Design review of a nanobody against a Bacillota nucleotidyltransferase domain protein

The target was a polymerase beta nucleotidyltransferase domain-containing protein from Bacillota, and the sequence used may represent just one domain of it.

Target sequence: MKRYRVTQEEYDGIIRRLAEVLAQDSNVIFGYLHGSFNEKDNFGDIDIAIFLKVGSEVNFLRYEVRLEESLRKLFPFPVDVRVLNRAPVSFRYSVLKNGRKLVDKDEGLRVEFEASTLSQYFDFYPFRRLYLKEVLDLEI

Starting nanobody sequence: EVKLVESGGGLVQPGGSLRLSCAASGSISSFNAVGWYRQTPGKQRDLVADIGRDGFALYGDSVKGRFTISRDNTKNTVYLQMNSLKPEDTAVYYCYGWNLFEPDYWGQGTQVTVSS

Computed backbone of the complex, before any changes:
């Protein structure tokens, strides 16, 4: 598996370019950079998570592939794209926890998404803690 | 429709230099990025370098430090300065223009040959 390294200047320039390109795509409402690229010295690809316009008839899997194919021609690194709209809560949470915002065209919608993700994630977590404590007499 | 035409290729000795030019028939500022790919026979085209609207450049690992890409929007031209050339740089070099979800914009290619 090939690993890559970039300077701080290259990292910042890549961020600006990704933000510029995603800003021009009317279907992308907000998006994050995540994964190993945040560690400039040892990454395998550029990982992007995006939230698409609500109510669109866009096929998410096809959109991921199409965007990946286009972006890979722009960078000397592999690019992976994941759509957040229907992604598992654990993935969405990991993006919020470890990711960096790239583009935000609708702050209200983004805040609702983040709040909903956190609520869903921690509703499951408190239930697990309660079960372990009340049923099994364990402490987490 | 923007057409891209390369020039400046040729035969050069190892350690030598060449400067490639890519002239556009329209505005190169309409592209999110413009740049250079290269291809050896039987292989896929590889990204050599590209440069965005803000003037920031990205390079493939094998050319980083030796090649410099630049653009002149007033002349609608992209340049690739190739220094410290090696035999493995021998390839057809293609100018390209990139926009999200648009078809590829390619020039016809110019041959660069590095040999003694």
């Amino acid at each position: 598996m090939k690993r890559y390294r970039v300077t701080q200047e290259e990292y910042d320039g890549i961020i600006r370019r990704l933000a510029e390109v995603l800003a021009q795509d009317s279907n992308v409402i907000f998006g994050y950079l995540h994964g190993s690229f945040n560690e400039k010295d040892n990454f395998g690809d550029i990982d992007i998570a995006i939230f698409l316009k609500v109510g669109s008839e866009v096929n998410f899997l096809r959109y991921e592939v199409r965007l990946e194919e286009s972006l890979r021609k722009l960078f000397p690194f592999p690019v992976d794209v994941r759509v957040l709209n229907r992604a598992p809560v654990s993935f969405r949470y990991s993006v919020l926890k470890n990711g960096r915002k790239l583009v935000d065209k609708d702050e209200g919608l983004r805040v609702e998404f983040e709040a909903s993700t956190l609520s869903q994630y921690f509703d499951f977590y408190p239930f697990r803690r309660l079960y372990l404590k009340e049923v099994l007499d364990l402490e987490i | 429709e923007v057409k891209l035409v390369e020039s400046g290729g040729g035969l050069v000795q190892p350690g030598g230099s060449l400067r490639l030019s890519c002239a556009a028939s329209g505005s190169i500022s309409s592209f999110n990025a413009v740049g250079w790919y290269r291809q050896t026979p039987g292989k896929q085209r590889d990204l050599v370098a590209d440069i965005g609207r803000d003037g920031f450049a990205l390079y493939g690992d094998s050319v980083k430090g030796r090649f410099t890409i630049s653009r002149d929007n007033t002349k609608n031209t992209v340049y690739l300065q190739m220094n410290s050339l090696k035999p493995e740089d021998t390839a057809v070099y293609y100018c390209y223009g990139w926009n999200l979800f648009e078809p590829d914009y390619w020039g016809q290619g110019t041959q660069v040959t590095v040999s003694s």

The site lay mainly on two helical stretches of the target. One was rich in charged and polar residues, including Glu9, Glu10, Arg16, Arg17, Glu20 and Gln24, with Gly13, Ile14 and Val21 among them. The other presented Tyr63, Arg66, Leu67, Ser70, Leu71, Lys73 and Leu74 before turning into a loop at Phe75. The starting nanobody met the first stretch mostly through CDR2 and the second mostly through CDR3. All structures and binding outcomes described here were computed rather than measured, and experiments might show something different.

Trial 1 made the edit Leu100Phe in CDR3, and predicted binding was greatly reduced. The leucine had rested against the target's Val21, Asp25 and Leu67, spanning both sides of the site. With phenylalanine, the nanobody could not be placed reliably on the target. Both side chains are hydrophobic, so the likely difficulty was fitting a larger, rigid ring into that space.

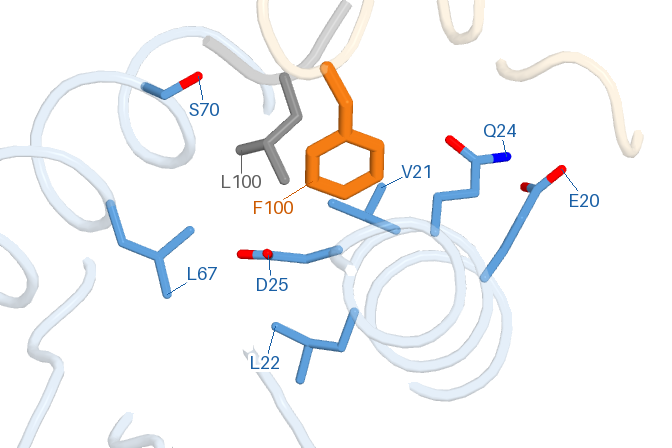
Leu100Phe is overlaid on the parent's pose, with the old side chain gray, the new one orange, and target residues including Val21, Asp25 and Leu67 blue. The close-ups each come from a single predicted structure, whose polar contacts are dashed; the description keeps to bonds found in a majority of the models.

Trial 2 introduced Phe56Leu/Leu58Arg in CDR2, which sharply reduced predicted binding. In the parent, Phe56 lay over the target's Glu9, Glu10 and Gly13 and hydrogen-bonded to Arg17 through its backbone, while Leu58 contacted the target's Ile14, Arg17, Phe75 and Pro76. The variant had no well-defined binding mode. Losing the ring or putting a charge into a largely nonpolar patch could have been responsible, and this trial did not separate the two.

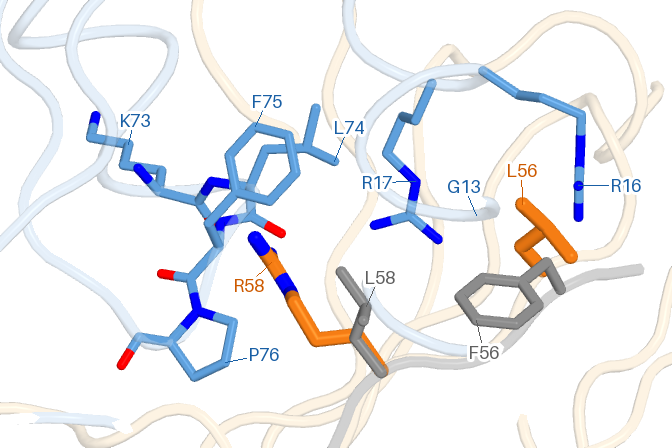
Phe56Leu/Leu58Arg is overlaid on the parent's pose near target Gly13, Arg17, Phe75 and Pro76.

With Gly52Lys in CDR2, trial 3 showed a large reduction in predicted binding. The glycine had only grazed the target's Arg17, which formed a salt bridge with the binder's Asp50. No dependable complex emerged for the variant. A long, positive side chain may have crowded and repelled the arginine where glycine had left it room.

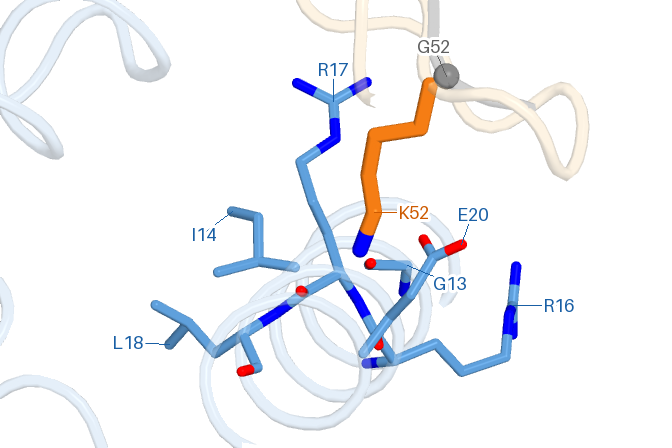
Gly52Lys appears on the parent's pose with target Arg16, Arg17 and Glu20.

Trial 4 tested Asp104Asn in CDR3, and predicted binding was strongly reduced. The aspartate had lain against the target's Lys73 and formed a salt bridge with it. Asparagine is nearly the same size but neutral, and with it the nanobody's position became uncertain. So conservative an edit pointed to the negative charge as the feature that mattered.

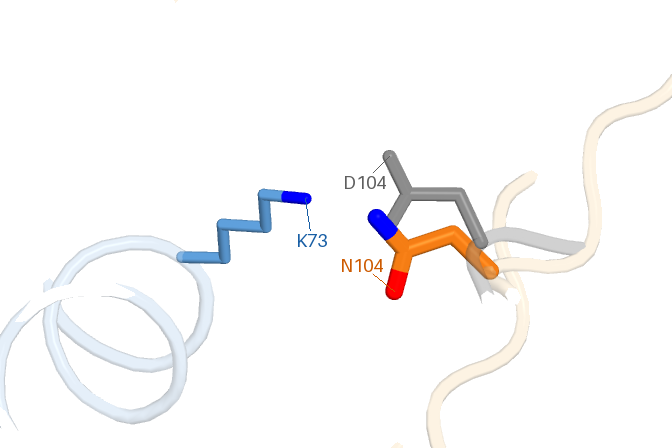
Asp104Asn is set on the parent's pose beside target Lys73.

Trial 5 combined a CDR1 edit with that same substitution, as Asn32Gly/Asp104Asn, and predicted binding was again much reduced. The pair removed the side chain that hydrogen-bonded to the target's Gln24 along with the charge facing Lys73, and gave no trustworthy pose. Since Asp104Asn had been so damaging alone, the result said little about position 32.

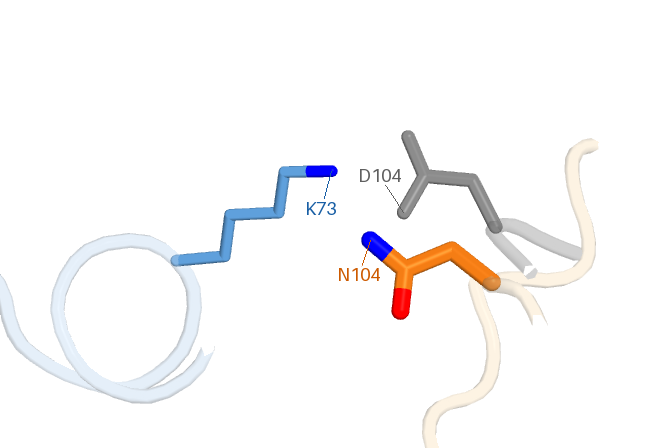
The Asp104Asn edit of this pair is shown on the parent's pose with target Lys73.

In trial 6, Asp104Gly reduced predicted binding by a wide margin. Glycine offered neither a charge nor a side chain to replace the aspartate's contact with the target's Lys73, and the complex was poorly defined. Extra loop flexibility may have contributed, although the missing charge was the simpler explanation.

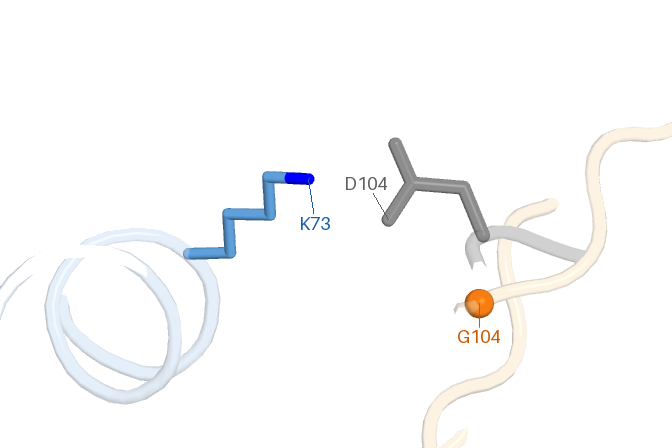
Asp104Gly is overlaid on the parent's pose next to target Lys73.

Trial 7 tried Asp104Tyr, for which predicted binding was severely reduced. An aromatic ring can in principle lie along a lysine, but no reliable arrangement replaced the salt bridge to the target's Lys73. Neutral residues of small, similar and large size had now fared alike, which strengthened the case for an acid here.

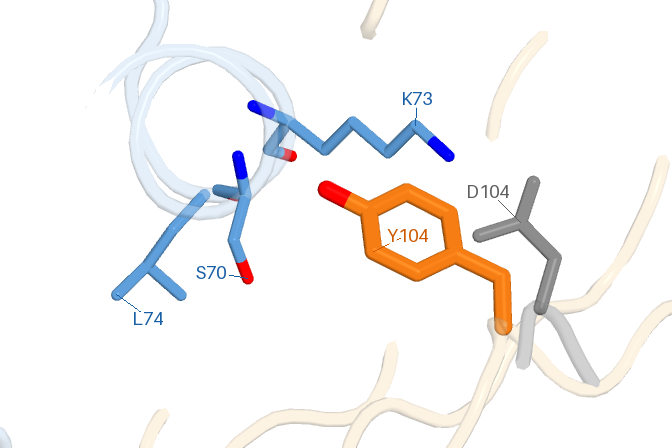
Asp104Tyr appears on the parent's pose with target Ser70, Lys73 and Leu74.

Trial 8 made the CDR3 edit Asn99Lys, and predicted binding was improved. Both the old and new residues only brushed the target's Ser70, so direct contact did not explain the gain. Elsewhere, the binder's Asn32 came against the target's Val21, and its Tyr96 gained a hydrogen bond to the backbone of Lys73. The binder's Leu47 and Leu58 lost their packing with the target's Phe75, as did Leu100 with Asp25. The lysine may have acted indirectly by shifting how the loops sat. This variant became the parent.

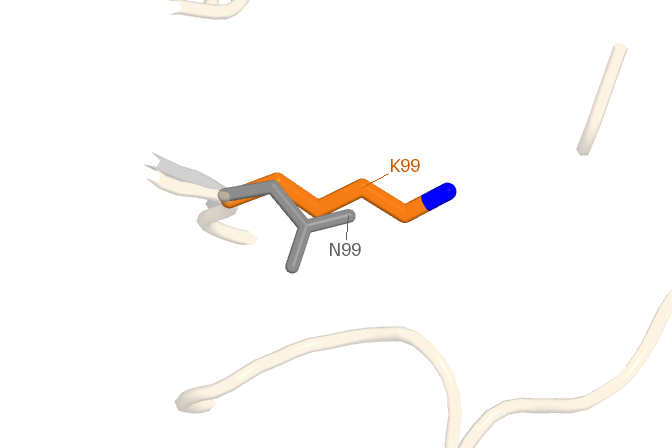
Asn99Lys is shown with no target residue near enough to be drawn.

Trial 9 repeated Leu100Phe on the new parent, and predicted binding was greatly reduced once more. Leu100 had by then been packing only against the target's Val21, yet the ring still left the nanobody without a settled placement. The same result in two backgrounds suggested a limit on size or shape at this position.

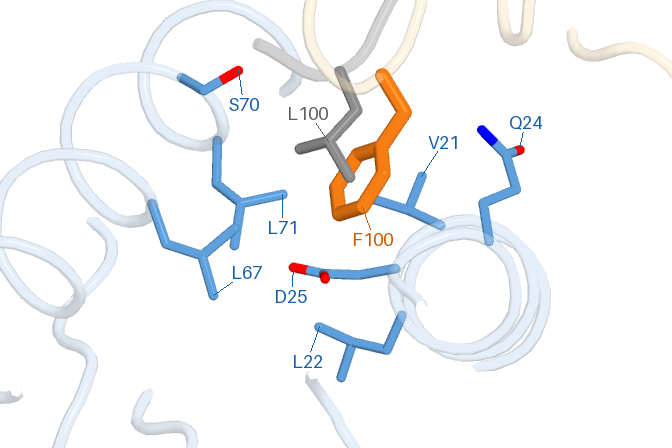
Leu100Phe is set on the parent's pose among target Val21, Asp25, Leu67 and Leu71.

The edit in trial 10, Phe56Lys, brought a steep reduction in predicted binding. Phe56 had covered the target's Glu10 and Gly13 while its backbone bonded to Arg17. Lysine might have paired with the nearby glutamates, but no convincing complex resulted. A glycine in a helix leaves a shallow, exposed patch that a flat ring can cover well. That reading also fitted trial 2, although the leucine there had not been tested alone.

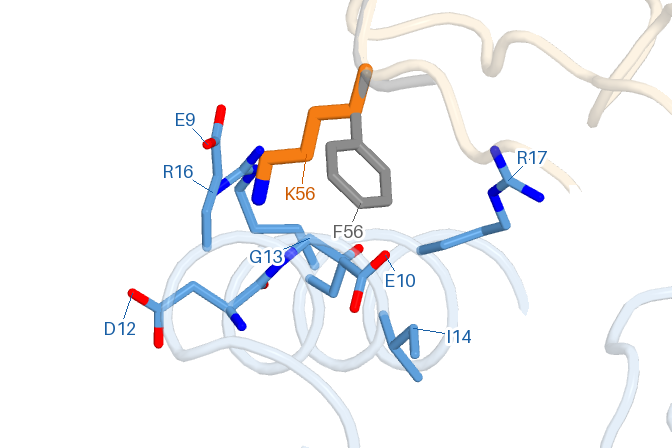
Phe56Lys is overlaid on the parent's pose near target Glu9, Glu10, Gly13 and Arg17.

Trial 11 placed Ala33Pro in CDR1, and predicted binding was reduced. Alanine had scarcely reached the target's Arg17 and Leu74, whereas proline packed against both. However, the neighbouring binder residue Asn32 lost its hydrogen bond to Gln24 and its contact with Val21, and the binder's Leu47 left Pro76. The binder's Asp54 also moved against the target's Glu20, gaining a backbone hydrogen bond but bringing like charges together. Proline's constrained backbone may have disturbed the loop enough to outweigh the added packing.

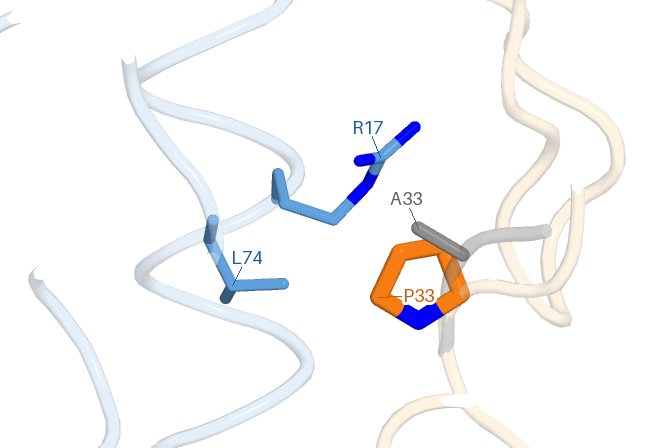
Ala33Pro is shown with target Arg17 and Leu74.

Trial 12 made two CDR1 edits, Ser29Leu/Ala33Ser, and predicted binding was heavily reduced. Ser29 had made no consistent contact with the target, and Ala33 only a marginal one with Arg17 and Leu74. The variant could not be positioned with confidence, and the old contacts did not explain why. A hydroxyl beside the target's Leu74 or a change in loop shape caused by the new leucine were both possible causes.

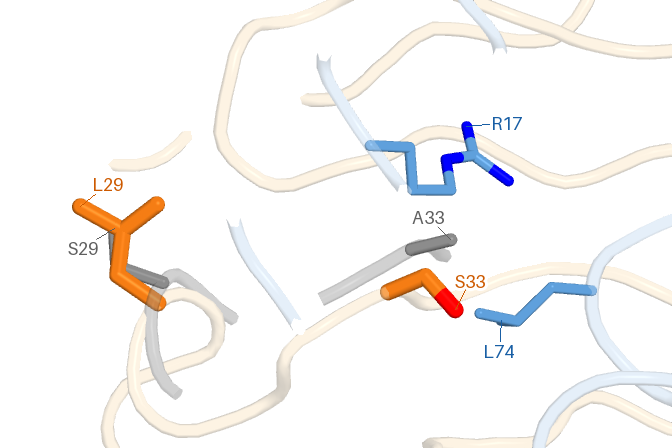
The Ser29Leu/Ala33Ser variant is shown with target Arg17 and Leu74.

For Arg53Ile/Asp104Trp in trial 13, predicted binding was far below that of the parent. In CDR2, Arg53 had formed a salt bridge with the target's Glu20 and a hydrogen bond with Gln24, while Asp104 still paired with Lys73. Hydrophobic side chains could not reproduce these interactions, and no clear pose was found. The earlier edits at 104 suggested that losing the aspartate was sufficient, leaving the cost of Arg53Ile unknown.

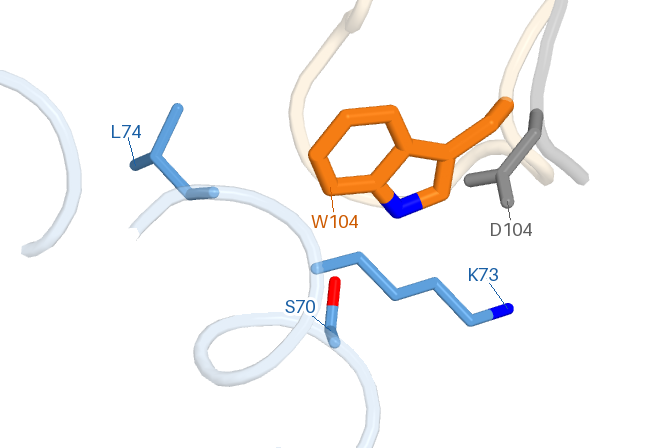
The Asp104Trp edit of this pair appears on the parent's pose with target Ser70, Lys73 and Leu74.

Trial 14 tested Ala33Val, which improved predicted binding. Like proline, valine turned alanine's glancing contact into packing against the target's Arg17 and Leu74, but this time the binder's Asn32 kept its contacts. The binder's Phe56 also reached the target's Ile14, while Leu47 again lost Pro76. Valine probably filled a small gap without imposing proline's backbone restrictions. The edit was carried forward with Asn99Lys in the new parent.

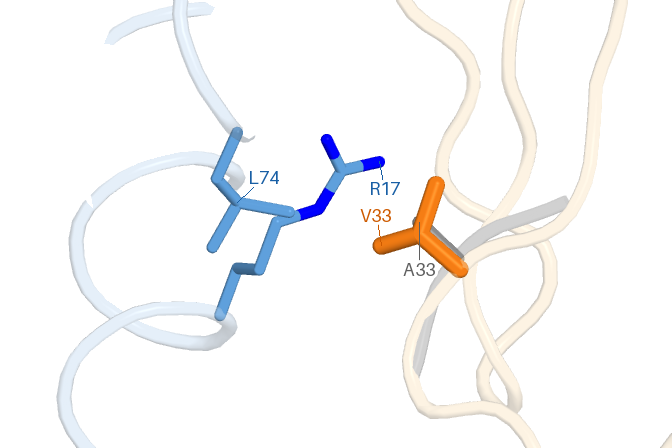
Ala33Val is shown beside target Arg17 and Leu74.

Trial 15 introduced Ile51Leu/Leu58Arg in CDR2, and predicted binding was improved, so both edits were kept. Position 51 hardly touched the target's Arg17 before or after. Leu58 had by then only skimmed the target's Glu10, Ile14, Arg17 and Phe75, whereas arginine lay against Gly13, Arg17 and Phe75 and hydrogen-bonded to the backbone of Leu74, despite the nearby positive charge of Arg17. The binder's Arg53 traded its salt bridge with Glu20 for a backbone hydrogen bond, and Asp54 made a similar bond while bringing its own negative charge close to Glu20. The binder's Asn32 and Val33 lost their packing against Val21 and Arg17, respectively.

Arginine's long chain and polar tip offered a plausible explanation, but neither edit was tested alone. Leu58Arg had also been part of trial 2, which cast suspicion on Phe56Leu there, although the parents differed as well.

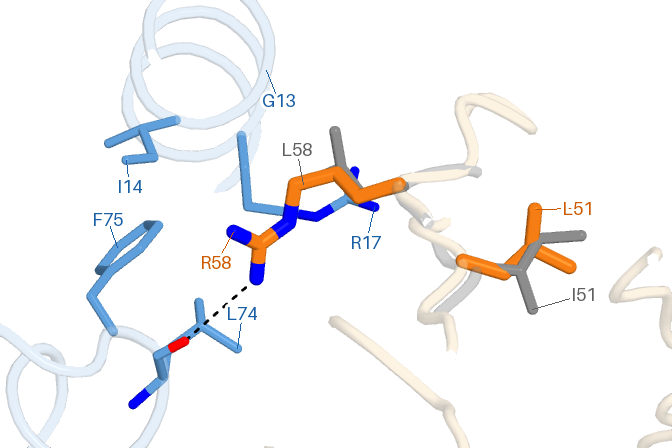
Ile51Leu/Leu58Arg is shown with the parent overlaid on the new pose, near target Gly13, Ile14, Arg17, Leu74 and Phe75.

The best design overall came from trial 15 and carried Ala33Val/Ile51Leu/Leu58Arg/Asn99Lys. Its predicted binding was greatly improved over the start, and its interface was modelled with confidence.

Final nanobody sequence: EVKLVESGGGLVQPGGSLRLSCAASGSISSFNVVGWYRQTPGKQRDLVADLGRDGFARYGDSVKGRFTISRDNTKNTVYLQMNSLKPEDTAVYYCYGWKLFEPDYWGQGTQVTVSS

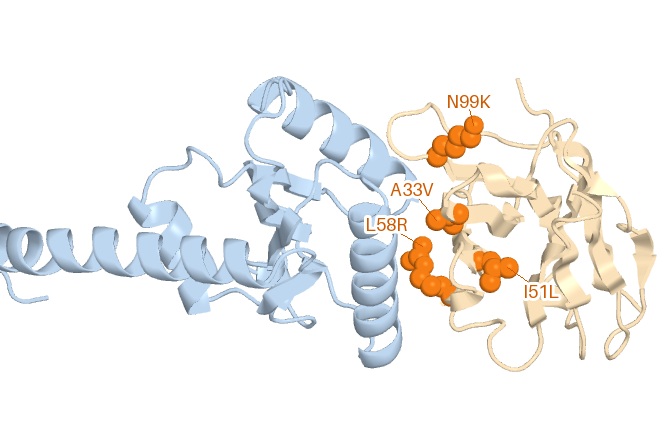
The whole final complex is shown with the target pale blue, the binder pale orange, and the side chains that differ from the start as orange spheres.

On the more hydrophobic side of the site, the predictions favored a closely fitted CDR3. The binder's Trp98, which was never edited, covered the target's Val21, Ser70, Leu71 and Leu74, and the equally untested Phe101 covered Tyr63, Arg66 and Leu67. Leucine was preferred to phenylalanine at binder position 100. Aspartate at 104, facing the target's Lys73, was preferred to every replacement tried, although the final model showed packing there without the salt bridge. Lysine was favored at 99 for reasons its own contacts did not reveal.

Around the target's Arg17, the predictions favored a small branched hydrophobe at binder position 33, glycine at 52, an aromatic ring at 56, and arginine at 58 together with leucine at 51. The binder's Asp50, Asp54 and Lys64 supplied modelled salt bridges to Arg17, Arg16 and Glu9, respectively, though no edit probed their importance. The predictions argued against neutralizing position 104, putting a ring at 100, placing lysine at 52 or 56, and using proline at 33.